A tryptophan in a loop, next to a largely hydrophobic stretch of helix, marks this site on the DUF2267 domain-containing protein from Ohtaekwangia sp. The binder is a helical miniprotein of 66 residues. Nothing here has been measured: both the structures and the effects on binding are computed.

Target sequence: MFEAHEVEARKFVGQVAAEMNQPEDHQTVMRVMTSVFHAIRDVITVEESLHLIAQLPLYIKGLYVTEWHLGEKKKMKDKDDFIESLLLKNDKTGALDFGTDEKALTRTKAVIKVLKRKVSPGLIEKLIAQFPADLKDLWYEDAVAGSPAKSIL

Starting binder: MESFGEIIKNFKELASRNAIDEAIDYVAKIVKESADEEKIELAIRLLQIVLDELIEQVEKNGKIKN

This is the structural model for those sequences.
Amino acid sequence: MFEAHEVEARKFVGQVAAEMNQPEDHQTVMRVMTSVFHAIRDVITVEESLHLIAQLPLYIKGLYVTEWHLGEKKKMKDKDDFIESLLLKNDKTGALDFGTDEKALTRTKAVIKVLKRKVSPGLIEKLIAQFPADLKDLWYEDAVAGSPAKSIL
Amino acid sequence: MESFGEIIKNFKELASRNAIDEAIDYVAKIVKESADEEKIELAIRLLQIVLDELIEQVEKNGKIKN
């Protein structure tokens, strides 16, 4: 999967794996990362996506840009829309990777937490500004580690 | 302003130098300056191709720099 020479990409993936409590299952981590990146890509403008990937390791840029279609996008308003988007990114594994609201949001926050470490605070602020109000707290996971406050019922 | 042919030509030059960061900046320029969605889509497709080829070269040979 990761060649020895791509140390930066492997470090990024390893950090996501740690935040997901999945240090031994990098295949699942890669799928989760890709789906989360693509869901974020659906929320933000193409211009901010390009600024974002400019700050990512080469292999991670590659994952981000796969299957990029610029047609009409459905507007995401809330966490249910975002979770549905995650599920649809991979019709074979989406239910395995994101099959409960808690799993989907926890894994999204894991990826975002690592992203915030890698990417400049100024760009992070711009990305948050493009997220709808209900989704902004995905980016602010200080005090409520573990479970989102979203109603699951 | 730029034609489809000019976009392709500029991407070939950037790809020949493995100038990935410049290619990303060029895509950002096209996105910002063009109302033509087809040109934007071409630029993103070309970036995908360049990134895929570079990643493949890196995995095959182990030592390609950005």

At the start, the binder's second helix lays Ile20, Ile24, Val27 and Val31 against the target, while its third contributes Ile40, Ile44, Gln48, Leu51, Leu54 and Ile55. All mutations are in the binder. Each mutant is made from, and compared with, the best design so far, called the template.

Leu51Asp/Leu54Glu changes two third-helix leucines, the first touching target Lys61 and Val65, the second target Leu58. The pair is predicted to be deleterious. No reliable bound arrangement emerges, probably because carboxylates are costly to bury against nonpolar surface.

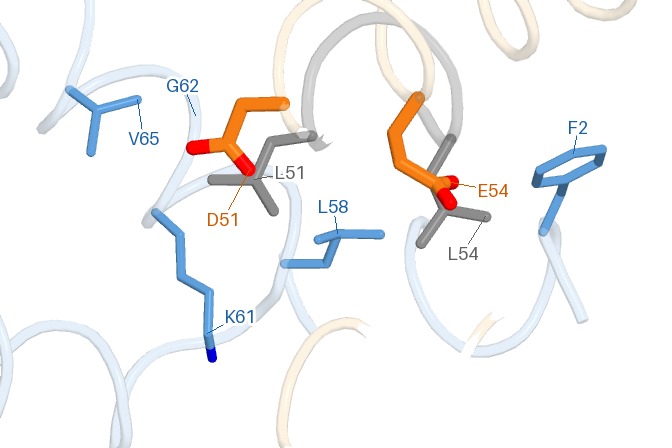
Leu51Asp/Leu54Glu near target Leu58, Lys61 and Val65, with old side chains gray, new ones orange and target residues blue. The close-ups each come from a single predicted structure, whose polar contacts are dashed; the description keeps to bonds found in a majority of the models.

Gln48Glu alters a third-helix glutamine that rests on target Val65 and hydrogen-bonds to its backbone. This is a predicted gain, and the mutant becomes the template. Glutamate stays against Val65 but bonds to the backbone of target Glu67, while binder Glu41 and Ile44 pick up target Leu70 and Val46, respectively. The carboxylate may seat the helix better along the loop.

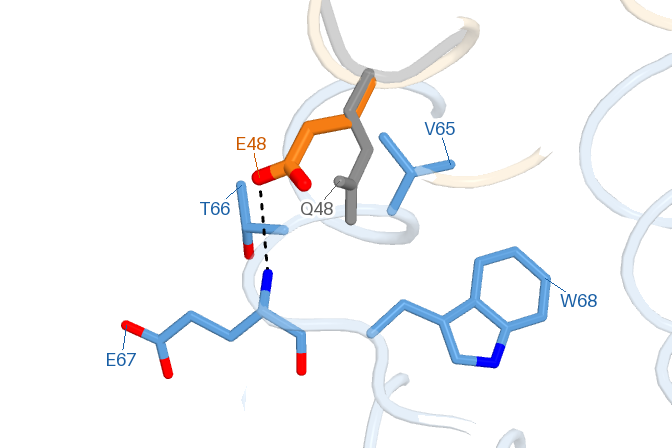
Gln48Glu with target Val65, Thr66, Glu67 and Trp68.

On the same helix, Ile44Leu/Glu59Ile replaces an isoleucine lying against target Val46, Trp68 and Leu70, and a glutamate against target Tyr59. The predicted gain is large, and both mutations are carried forward. Leu44 keeps the same partners, while Ile59 only grazes the tyrosine. Leucine's shape may fit better, or losing the charge may help; the two effects cannot be separated.

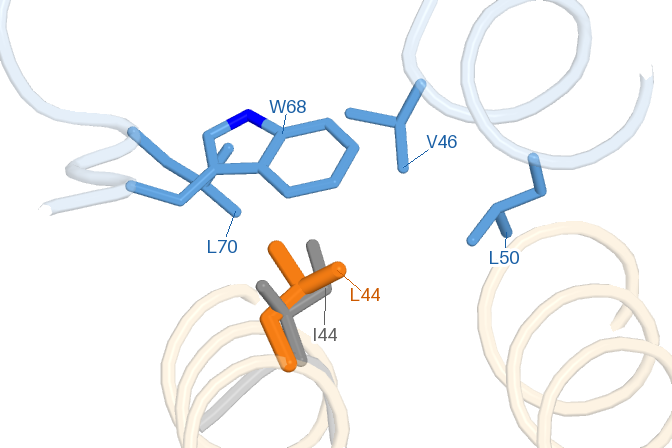
Ile44Leu among target Val46, Leu50, Trp68 and Leu70.

Asp21Gly/Ile24Ala falls in the second helix, where the aspartate brushes target Lys61 and the isoleucine covers target Leu50, Ile53 and Ala54. It is expected to hurt badly. The model cannot place the binder with confidence. Alanine probably leaves a hydrophobic gap, and glycine may loosen the helix.

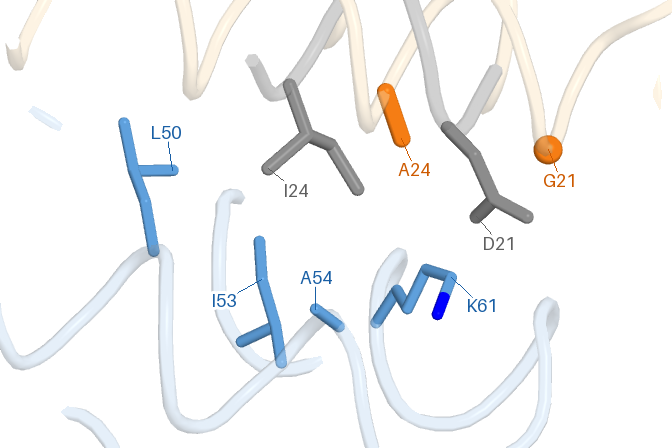
Asp21Gly/Ile24Ala facing target Leu50, Ile53, Ala54 and Lys61.

Ile30Val/Gly62Phe changes residues in the second and third helices that make no lasting target contact. A large predicted loss follows. Phe62 reaches target Glu6, a poor partner for a greasy ring, and Val30, still off the interface, might weaken the binder's own packing.

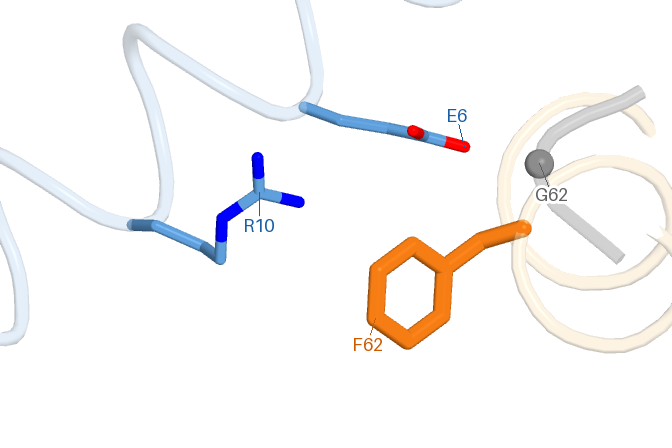
Gly62Phe near target Glu6 and Arg10.

Glu48Gln/Leu54Trp restores the amide beside target Val65 and enlarges the residue on target Leu58. Together they are predicted to be strongly deleterious. Both contacts survive, and the tryptophan adds target Phe2. Undoing the earlier gain at position 48 probably contributes, and the indole may be too bulky.

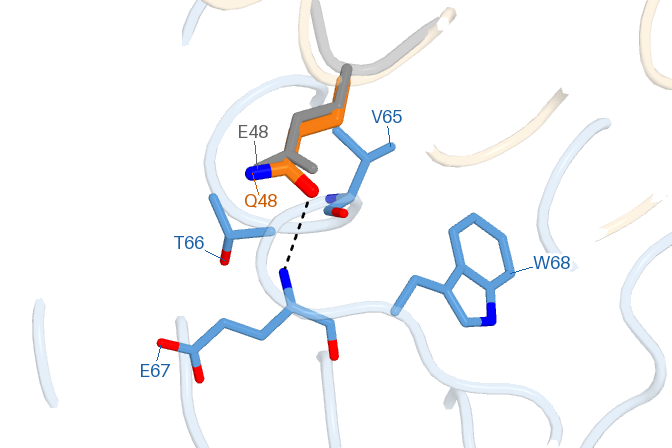
Glu48Gln alongside target Val65 through Trp68.

In Leu44Glu/Lys65Ser, the original leucine sits among target Val46, Trp68 and Leu70, and the lysine, at the end of the third helix, touches target Glu3. The result is a large predicted loss, with no dependable binding mode. Burying an acid and removing a favorable charge pairing are both plausible causes.

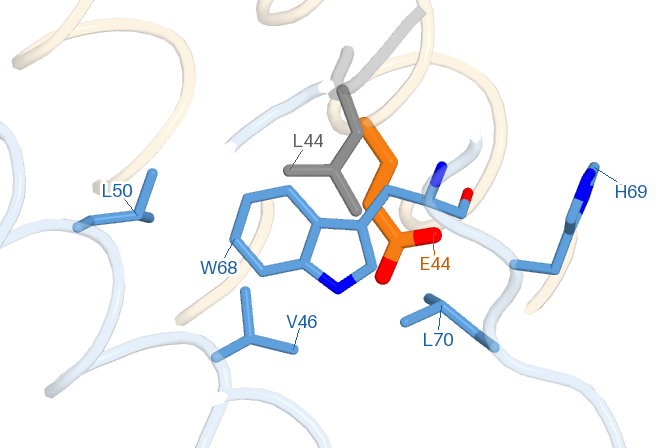
Leu44Glu overlaid on the template's pose, with target Val46, Trp68 and Leu70.

Val31Tyr/Ile40Gln swaps a second-helix valine on target Val46 and a third-helix isoleucine on target Leu70. Predicted binding falls sharply. Tyr31 touches both target residues, but Gln40 hardly reaches Leu70. The ring may be an awkward substitute for two compact aliphatic contacts.

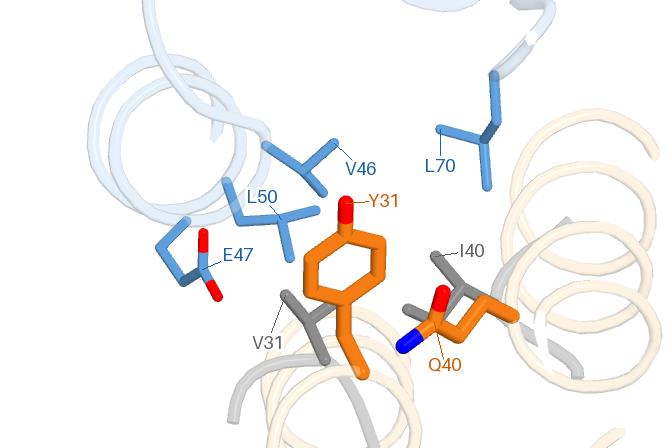
Val31Tyr/Ile40Gln with target Val46, Glu47, Leu50 and Leu70.

Leu44Trp/Lys65Arg changes the leucine beside target Trp68 and the lysine on target Glu3. This mutant is expected to hurt greatly, and its placement becomes uncertain. Since arginine preserves the charge, crowding by the new tryptophan is the likelier explanation, though it is not tested alone.

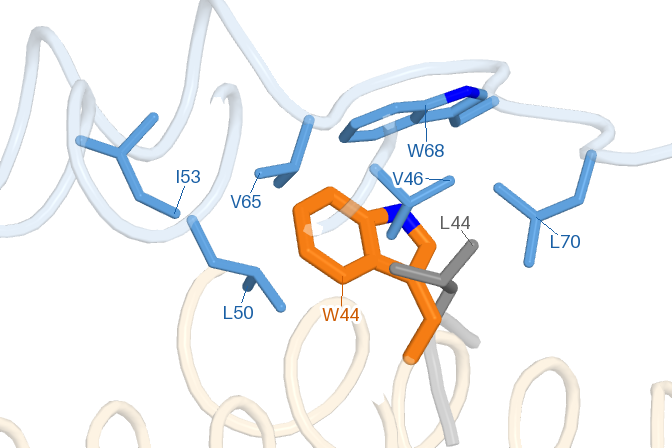
Leu44Trp amid target Val46, Leu50, Val65, Trp68 and Leu70.

Ile40Trp/Gln57Met replaces the isoleucine on target Leu70 and a third-helix glutamine that skims target Phe2. The model predicts a large loss and finds no convincing complex. An indole may be more than the space beside the loop can accept, although the methionine could contribute.

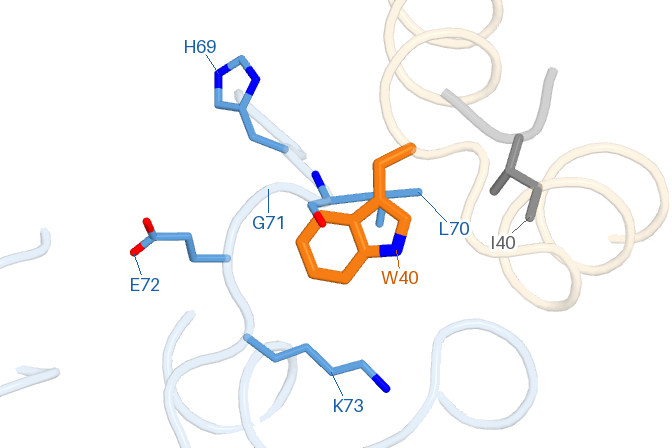
Ile40Trp overlaid on the template's pose, beside target His69 through Lys73.

Glu37Lys/Lys65Asp reverses charges at opposite ends of the third helix, where the glutamate lightly touches target Leu70 and Gly71 and the lysine meets target Glu3. It is predicted to be highly deleterious. Lys37 settles against Leu70, but Asp65 puts a negative charge near Glu3, suggesting repulsion.

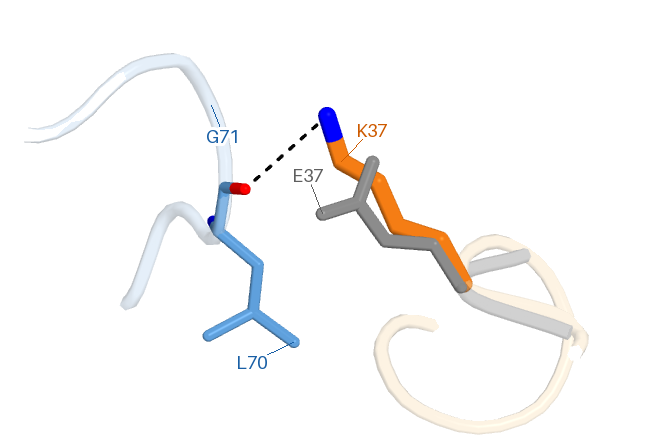
Glu37Lys next to target Leu70 and Gly71.

Val27Ile/Glu41Gly alters a second-helix valine on target Leu50 and a third-helix glutamate that leans on target Leu70 and hydrogen-bonds to its backbone. The predicted loss is large. Ile27 keeps its partner, whereas Gly41 loses the hydrogen bond and most of the contact. That, along with glycine's flexibility, is the likelier cause.

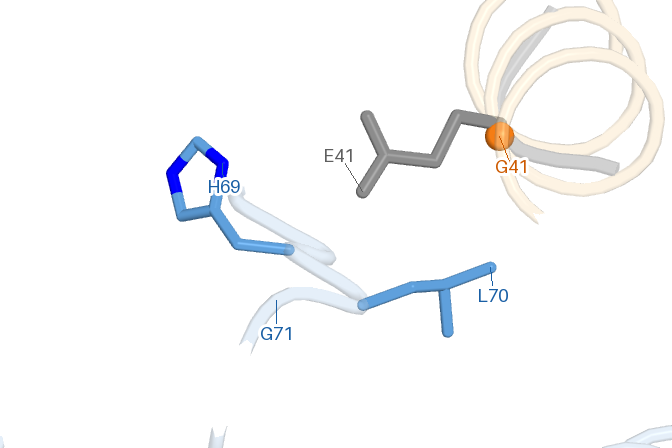
Glu41Gly with target His69, Leu70 and Gly71.

Leu44Met changes only the leucine contacting target Val46, Trp68 and Leu70. It is expected to hurt severely, and leaves no trustworthy docking arrangement. Hydrophobicity alone seems insufficient here: flexible, unbranched methionine probably fails to reproduce leucine's fit.

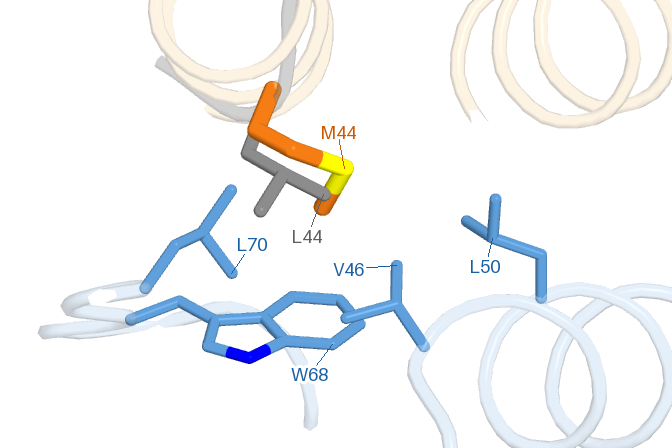
Leu44Met among target Val46, Leu50, Trp68 and Leu70.

Val31Thr/Leu44Val modifies two residues that share target Val46, with the leucine also touching target Trp68 and Leu70. The outcome is a steep predicted loss, without a well-defined complex. Threonine brings a hydroxyl to a nonpolar contact, and the shorter, beta-branched valine may underfill the space.

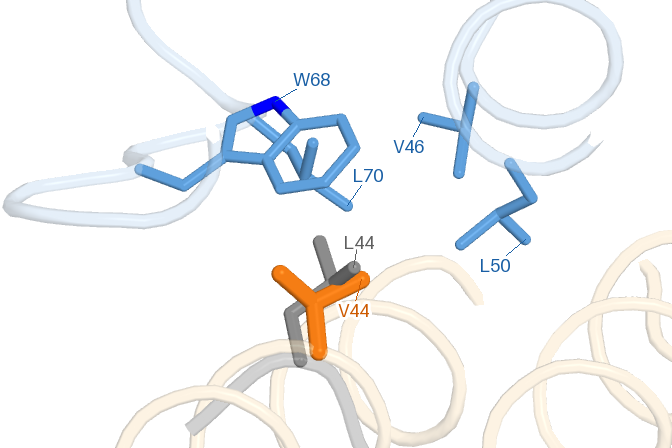
Leu44Val facing target Val46, Leu50, Trp68 and Leu70.

Glu37Leu replaces the glutamate at the fringe of target Leu70 and Gly71. This single mutation is predicted to be strongly deleterious. The leucine makes only glancing contact with Leu70, so the contacts do not explain the size of the effect.

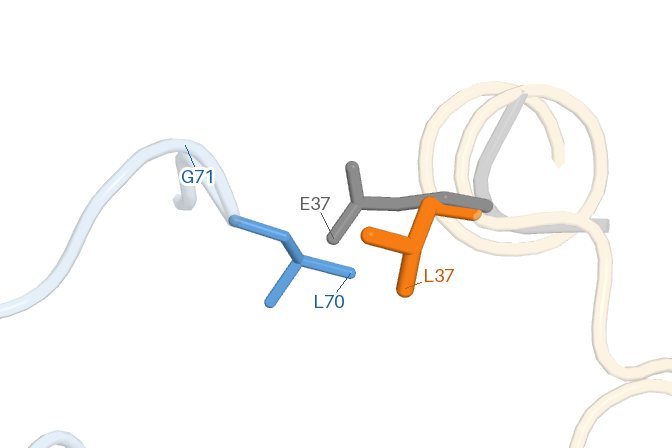
Glu37Leu next to target Leu70 and Gly71.

Glu13Ala/Ala28Leu changes a first-helix glutamate with no persistent target contact and a second-helix alanine just within reach of target Leu50. The pair is predicted to be beneficial and enters the template. Leu28 spreads over target Glu47, Leu50 and His51, binder Gln57 now rests on target Phe2, and Ala13 stays off the interface. Filling spare room at position 28 is the likely reason, though neither mutation is isolated.

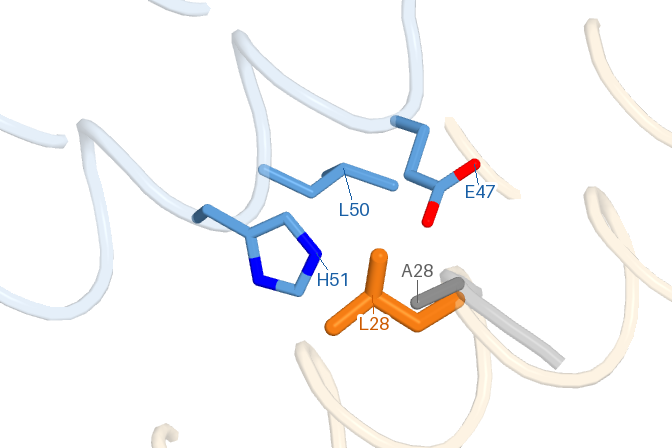
Ala28Leu with target Glu47, Leu50 and His51.

Ile24Val/Gly62Phe shortens the isoleucine on target Leu50, Ile53 and Ala54 and replaces a glycine with no regular partner. It gives a large predicted loss. Val24 no longer reaches target Ala54, Phe62 again meets target Glu6, and binder Val31 and Lys32 gain target Glu47. Lost packing may matter, but both mutants carrying Phe62 fare badly, so either mutation could be responsible.

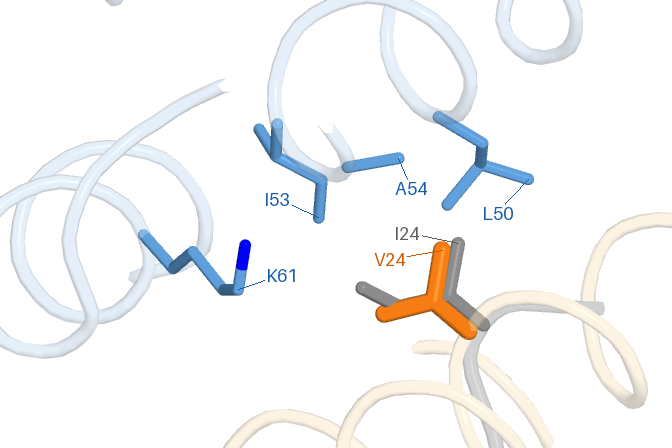
Ile24Val facing target Leu50, Ile53, Ala54 and Lys61.

Ile40Val/Glu48Leu trims the isoleucine on target Leu70 and replaces the glutamate, which now lies against target Val65 and Thr66. The combination is expected to hurt a great deal. The binder's position becomes unreliable, perhaps because the loop loses both a snug nonpolar contact and a polar neighbor.

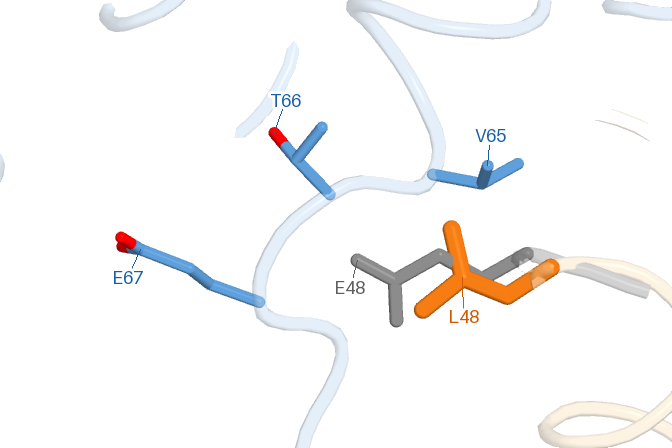
Glu48Leu alongside target Val65, Thr66 and Glu67.

Glu48Asp shortens that same glutamate on target Val65 and Thr66. It is predicted to be neutral, so the template stays. Aspartate retains only the Val65 contact, suggesting that negative charge matters more here than exact reach.

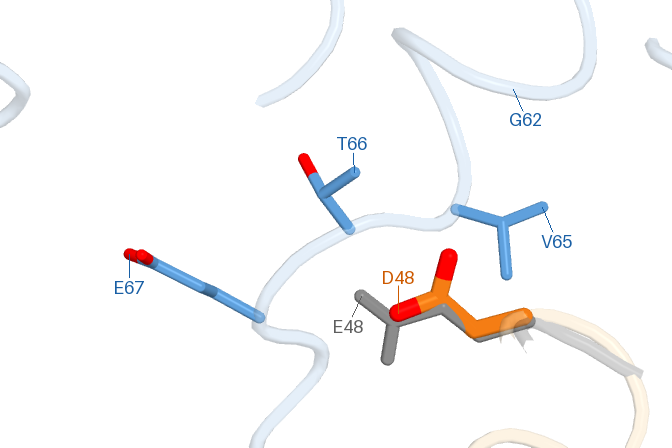
Glu48Asp with target Gly62, Val65, Thr66 and Glu67.

The best design overall is Glu13Ala/Ala28Leu/Ile44Leu/Gln48Glu/Glu59Ile, a large predicted gain over the start, with a confidently modelled interface.

Final binder: MESFGEIIKNFKALASRNAIDEAIDYVLKIVKESADEEKIELALRLLEIVLDELIEQVIKNGKIKN

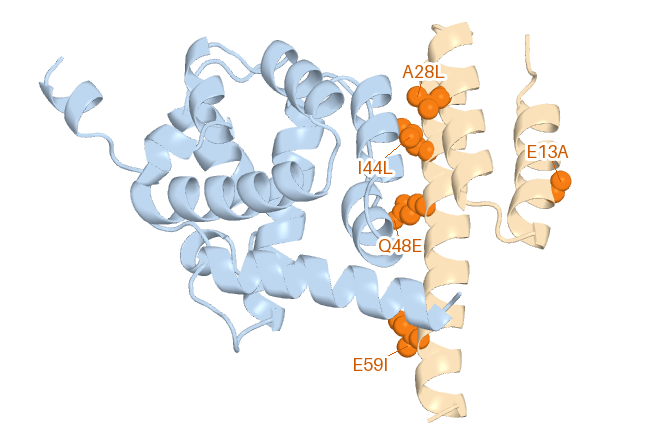
The final complex, with the target pale blue, the binder pale orange and side chains that differ from the start as orange spheres.

For this target, the predictions favor closely fitted aliphatic side chains on two helices. On the binder's second helix, Ile24, Val27 and Leu28 surround target Leu50, flanked by Ile20 on target Lys61 and Val31 on target Val46. On the third, Ile40 and Leu44 meet the loop carrying target Trp68 and Leu70. Leucine is the preferred residue at 44, where even methionine is a large predicted loss. Binder Leu51, Leu54 and Ile55 cover target Leu58, Tyr59, Lys61 and Val65, while binder Gln57, Val58 and Asn61 gather around target Phe2.

The predictions also favor acids on the binder along the loop: glutamate or aspartate at 48, Glu41 with its backbone hydrogen bond, and Glu37 despite its light contact. They argue against charges or tryptophans within the aliphatic patch, smaller residues at 24 or 40, new glycines in the helices, phenylalanine at 62 and an acid near target Glu3, although these warnings rest on paired mutations.